# Interface edits in a minibinder against the copper chaperone PCu(A)C

## The target surface

The binder covered a patch of strands and loops on the copper chaperone PCu(A)C from Sphingomonadaceae. The strands presented methionines among aromatic and polar side chains, and the loops were rich in glycine and proline.

Target sequence: MGVAAMALASCSPPKELSVDGAWVRLGAVTGRPAAAYFTVHGGPTPATLISATTDVAIRSEMHETMDKGGMSTMTPLAKVEIPANTDVAFAPGGRHVMLFDMNSGIKPADRVTLTFAFADGTRIINNATVVAAGTPVGK

Starting design, a helical minibinder of 66 residues: MSIEEKIEAQAEFYRKVIEKAMKAGKSPKEIKKLINKLLYEGLFIFDEKGKGKEFAKAFEKAVKKL

The predicted pose of the binder on its target:
Amino acid sequence: MGVAAMALASCSPPKELSVDGAWVRLGAVTGRPAAAYFTVHGGPTPATLISATTDVAIRSEMHETMDKGGMSTMTPLAKVEIPANTDVAFAPGGRHVMLFDMNSGIKPADRVTLTFAFADGTRIINNATVVAAGTPVGK
Amino acid sequence: MSIEEKIEAQAEFYRKVIEKAMKAGKSPKEIKKLINKLLYEGLFIFDEKGKGKEFAKAFEKAVKKL
Repeated sequence: MGVAAMALASCSPPKELSVDGAWVRLGAVTGRPAAAYFTVHGGPTPATLISATTDVAIRSEMHETMDKGGMSTMTPLAKVEIPANTDVAFAPGGRHVMLFDMNSGIKPADRVTLTFAFADGTRIINNATVVAAGTPVGK
Repeated sequence: MSIEEKIEAQAEFYRKVIEKAMKAGKSPKEIKKLINKLLYEGLFIFDEKGKGKEFAKAFEKAVKKL
């Protein structure tokens, strides 16, 4: 029965600001940016994600893809608000981090380190699995 | 809208964005950066659907009209 488990879901450690599910899709063509995806899990207080960076790319930018009138646009995000106790996804078709000029030695199945910086000075470090360019996105 | 129709519409949308920036007096360097940004954006979007090459062709054709 799931009812007691929901009451006892709080028996898991208190939800703290964290990041998981990180992966990087390589650029489709040489010179195209790679994309990083992940989920930020909000802690007991609101947070603001300022950047996601990696030492294997020259530059990174956060963006969001939005569909409007059948057209897609990507808007840069200087920051992303993380409400308390809320998951904020960076997923294909939505928010993502573009990684520019990624080291050409990085291959599928490699792991790279992402550093997530928050407005209060918190830094979270996570390993991301690299996948090949053109890896299918879910529906 | 078919994927082919979406590709053409997206390329034309980008052409209009570039044209608007040109009419607003943006410098040639700024326009070149915008063109590259939109190409990368469209490639990203349509690579997810396996149609990046088709988008690139449509984009090139649309940009030549400027």

All structures and binding effects described here were predicted by computation, and none was measured. At each step, a script edited the best design so far, called the parent. Edited positions always belong to the binder.

## Binder helices 1 and 2

Step 1 made two hydrophobic residues of helix 2 polar. Their original contacts were unknown, because the starting design could not be placed reliably on the target. The edits were F44->Q + I45->N, and the predicted hold on the target was looser. The variant could not be placed either, so no contacts explained the loss.

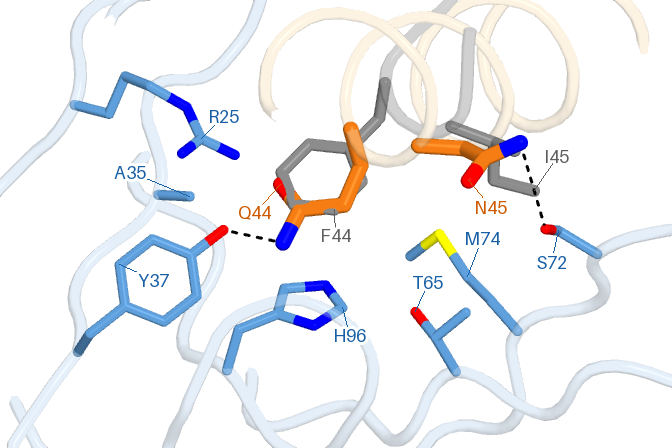
F44->Q + I45->N near target Y37, M74 and H96, with old side chains in gray, new ones in orange and target residues in blue. Each close-up shows one of several predicted models, with close polar atoms joined by dashes; the description keeps to bonds found in a majority of the models.

Step 2, D47->N, removed a negative charge from helix 2 while nearly preserving the side chain's shape. The variant showed poorer predicted binding. Its position remained uncertain, but a loss from so conservative an edit suggested that the charge mattered.

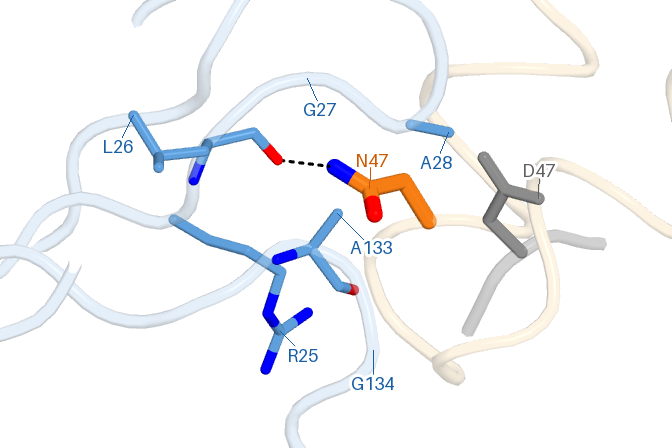
D47->N with target R25, A28 and G134.

Step 3, Q10->F + Y14->L, replaced an amide and a phenol on helix 1 with nonpolar groups. In the modelled complex, the variant bound less favorably than the parent. No dependable structure emerged to show why.

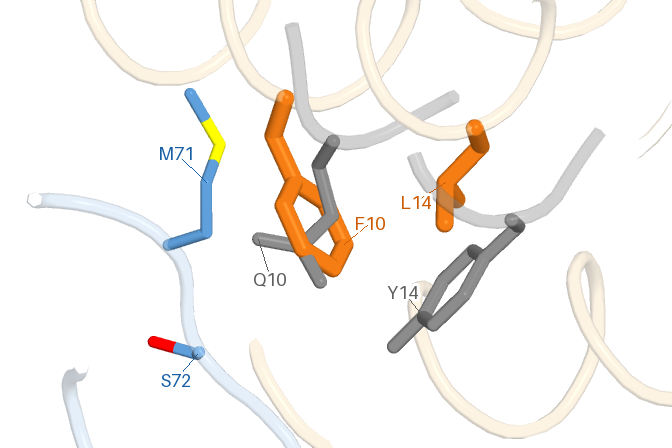
Q10->F + Y14->L with target M71 and S72.

Step 4, E41->V + D47->W, exchanged two acids on helix 2 for hydrophobic residues. Its predicted effect was to weaken binding. The placement was again unresolved, and the effects of the two edits could not be separated.

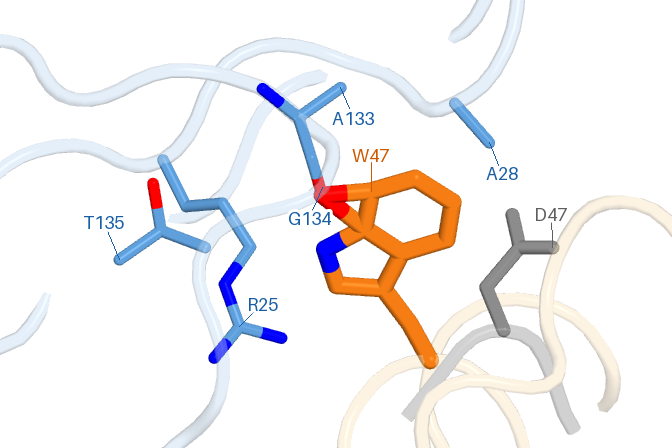
D47->W with target R25, A28 and A133.

Step 5, A9->K + E41->Y, put a positive charge on helix 1 and an aromatic ring on helix 2. Against the parent, it likely tied on computed binding. There were still no trustworthy contacts to interpret, and the starting design remained the parent.

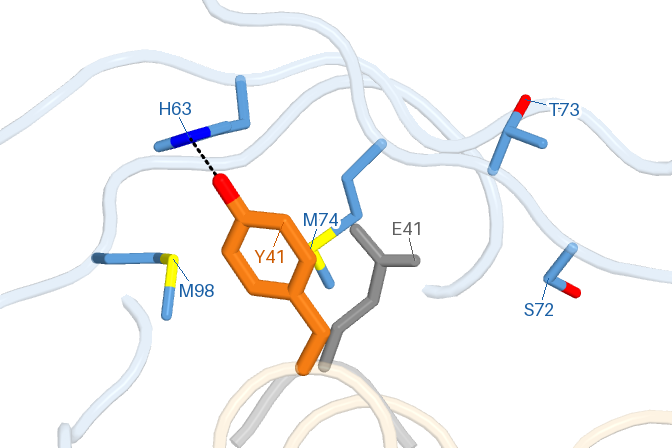
E41->Y with target H63, M74 and M98.

## Helix 2 along the target's strands and loops

Step 6 enlarged one hydrophobic side chain of helix 2 and shrank another, neither with known contacts. The edits were L39->F + F44->V, and the predicted hold was tighter, making this variant the parent. The binder now adopted a defined position, with F39 against target R32 and V44 against target M74, H96 and M98. A compact valine may have let the helix settle onto the strands, although neither edit was tested alone.

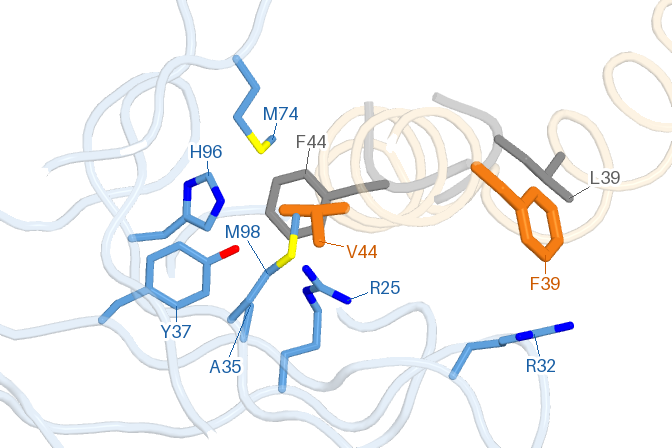
L39->F + F44->V with target R32, M74, H96 and M98.

Step 7 was E41->L + D47->R. In the parent, binder E41 touched target M74, while binder D47 lay against target R25 and A28, forming a salt bridge to the arginine and a hydrogen bond to the alanine's backbone. The variant showed far poorer predicted binding and lost its defined placement. Repulsion between the new arginine and target R25 was a plausible cause, though the leucine may have contributed.

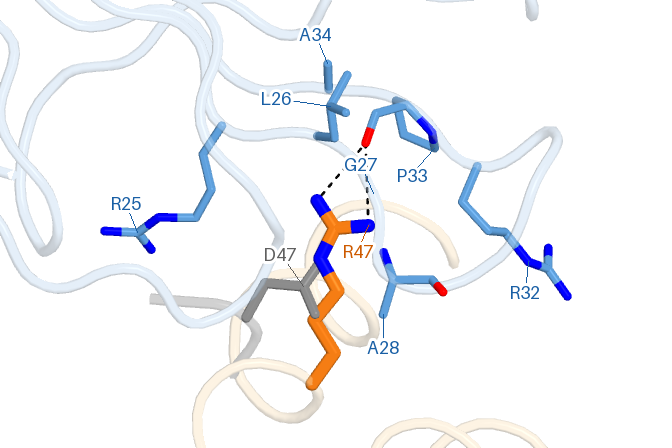
D47->R with target R25, A28 and R32.

Step 8 made D47->W alone, replacing the same partner of target R25 and A28. In the modelled complex, the variant bound far less favorably than the parent, and its position was unreliable. Tryptophan is bulky and cannot form a salt bridge, so the loss suggested that this site needed a small acid.

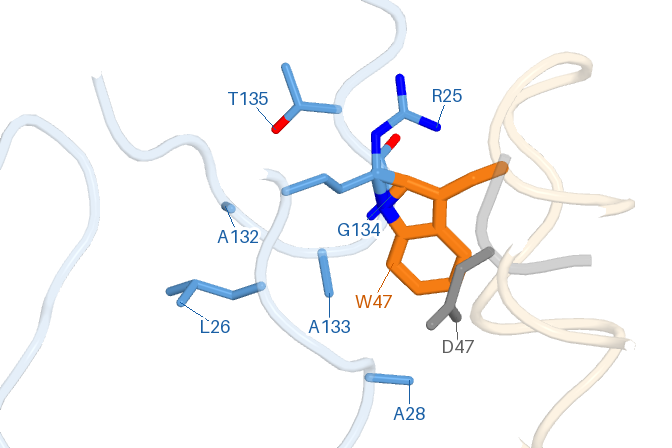
D47->W with target R25, A28 and G134.

## Around target R32 and P33

Step 9 was F39->E + Y40->Q on helix 2. Binder F39 had rested on target R32, while Y40 had hydrogen-bonded to that arginine and packed against it and target P33, M98 and F100. The predicted effect was to strengthen binding greatly, and both edits were carried forward. E39 formed a salt bridge with target R32, Q40 touched target P33 and F100, and the unedited binder N36 gained a hydrogen bond to R32. The arginine was apparently better served by charged and polar partners than by aromatic rings, although the gain belonged to the pair of edits.

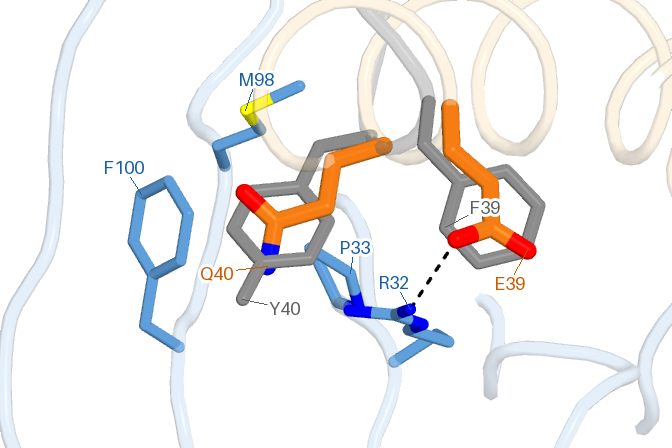
F39->E + Y40->Q with target R32, P33, M98 and F100.

Step 10 was E19->K + Q40->D. Binder E19, on helix 1, had no persistent contact with the target, while Q40 lay against target P33 and F100. Against the parent, the pair likely lost on computed binding, by a wide margin. The variant could not be positioned reliably, which left the cause open.

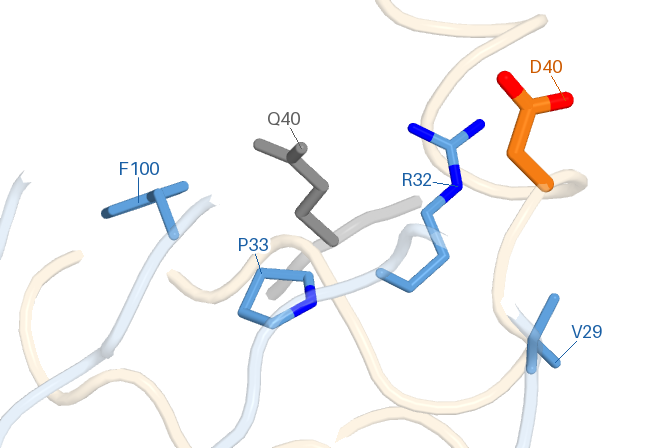
Q40->D, overlaid on the parent's pose, with target V29, R32, P33 and F100.

Step 11 changed only the glutamine that touched target P33 and F100. The edit was Q40->D, and the predicted hold was tighter, so it was kept. D40 still touched target P33 and formed a salt bridge with R32. Binder E39 now also packed against that arginine, while N36 lost the hydrogen bond gained in step 9. The added charge pairing probably outweighed the loss of that bond and of the contact with target F100.

This result implicated E19->K in the preceding loss. Reversing a charge away from the interface may have disturbed the binder's own helices or its overall electrostatics, but the contacts did not show how.

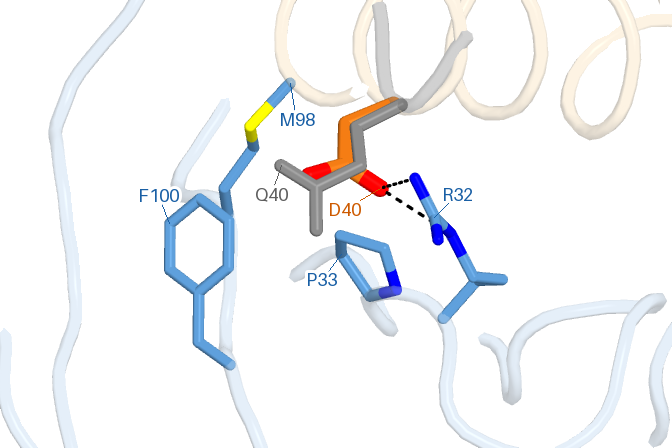
Q40->D with target R32, P33, M98 and F100.

## The methionine-rich strands and their borders

Step 12, I45->V, trimmed one carbon from a helix 2 side chain that lay across target T65, S72 and M74. The variant showed far poorer predicted binding and had no dependable placement. Isoleucine presumably fitted this patch in a way that the shorter valine could not.

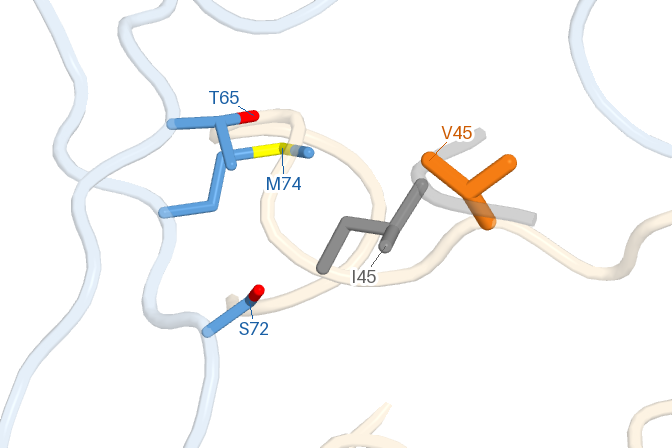
I45->V, overlaid on the parent's pose, with target T65, S72 and M74.

Step 13, N36->D, placed an acid at a helix 2 position whose backbone hydrogen-bonded to target R32. In the modelled complex, the variant bound about as favorably as the parent, which was retained. D36 made the same backbone bond and no salt bridge, which probably explained why the side chain mattered little.

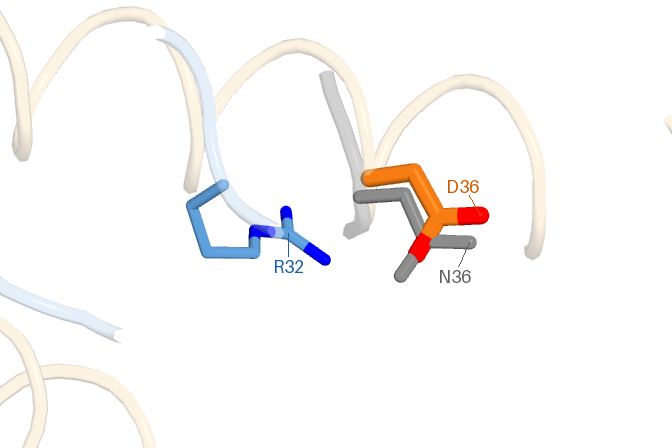
N36->D with target R32.

Step 14, A9->W + I45->Y, enlarged binder A9, which touched target M71, and I45, which touched target T65, S72 and M74. The predicted effect was to weaken binding. W9 stayed on M71, while Y45 kept T65 and S72 and hydrogen-bonded to the serine, but lost M74. Elsewhere, binder K6 gained hydrogen bonds to target S72 and the G70 backbone, and binder E41 reached target M98. These additions may not have repaid the lost methionine packing, although the tryptophan could also have been responsible.

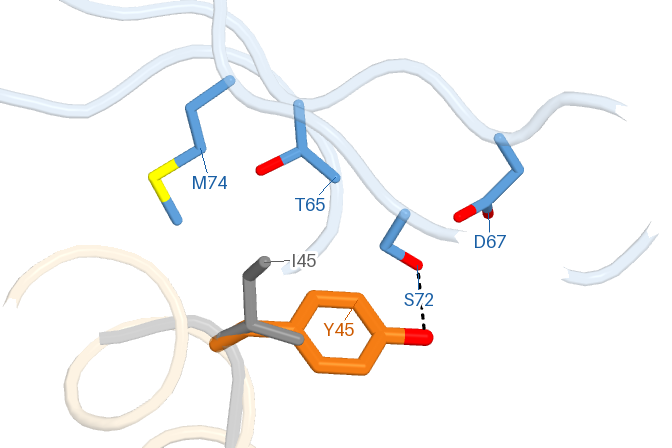
I45->Y with target T65, D67, S72 and M74.

Step 15, E41->H, replaced the helix 2 glutamate that rested on target M74. Against the parent, it likely lost on computed binding. H41 touched both M74 and M98 of the target, so the contacts did not account for the decline.

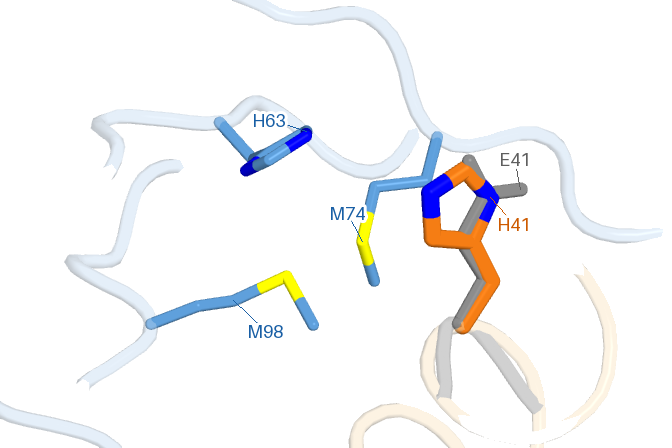
E41->H with target H63, M74 and M98.

Step 16 replaced the aspartate that paired with target R25 and bonded to the A28 backbone. The edit was D47->H, and the predicted hold was far looser. H47 packed against target R25, A28 and A133, hydrogen-bonded to the backbones of target L26 and G134, and bonded to R25 through its own backbone. However, the salt bridge and the bond to A28 were gone, and binder K53 no longer touched that alanine. As with the other replacements here, losing the negative charge was the likely cost.

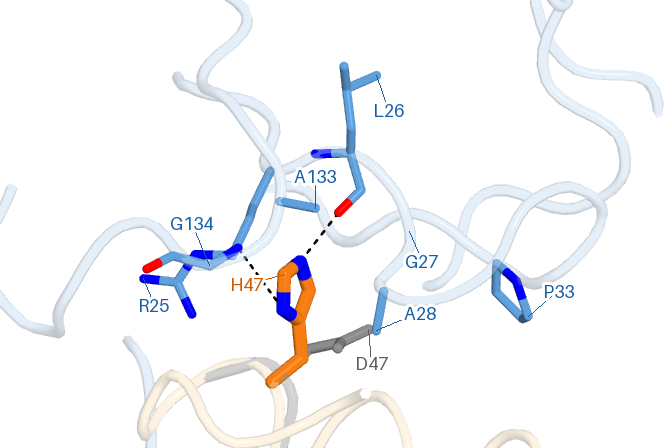
D47->H with target R25, L26, A28, A133 and G134.

## The interface as a whole

The best design came from step 11 and was predicted to bind far better than the start. Its net edits were L39->E + Y40->D + F44->V.

Final sequence: MSIEEKIEAQAEFYRKVIEKAMKAGKSPKEIKKLINKLEDEGLVIFDEKGKGKEFAKAFEKAVKKL

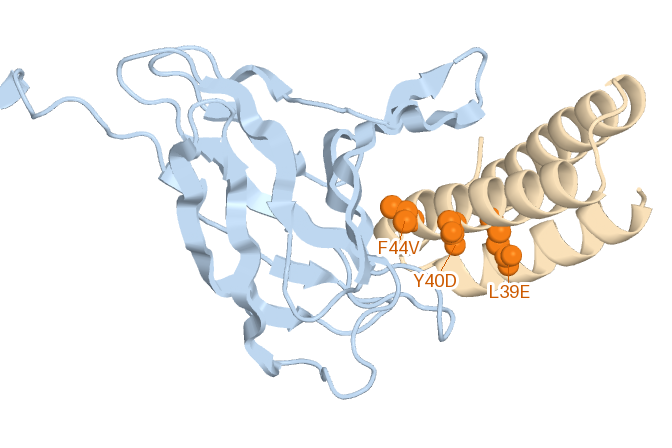
The final complex, with the target in pale blue, the binder in pale orange and side chains that differ from the start as orange spheres.

The predictions favored a helix 2 with a hydrophobic center flanked by acids. Binder E39 and D40 paired with target R32, and D47 with target R25. Between them, a compact V44 sat on target M74, H96 and M98, an isoleucine at 45 covered target T65, S72 and M74, and glutamate was preferred to histidine at 41.

Other contacts were modelled but not tested individually. Binder L43 touched target V29 and R32, and E48 hydrogen-bonded to target Y37 and the G93 backbone. Binder A9, Q10 and F13 lined target M71 to T73, and K53 on helix 3 met target A28.

The predictions argued against replacing the acid at 47, shortening I45, putting large aromatics at 9 and 45 together, and probably reversing the charge at 19. Overall, they favored acidic partners for the target's arginines and closely sized aliphatic side chains on its strands over merely adding contacts.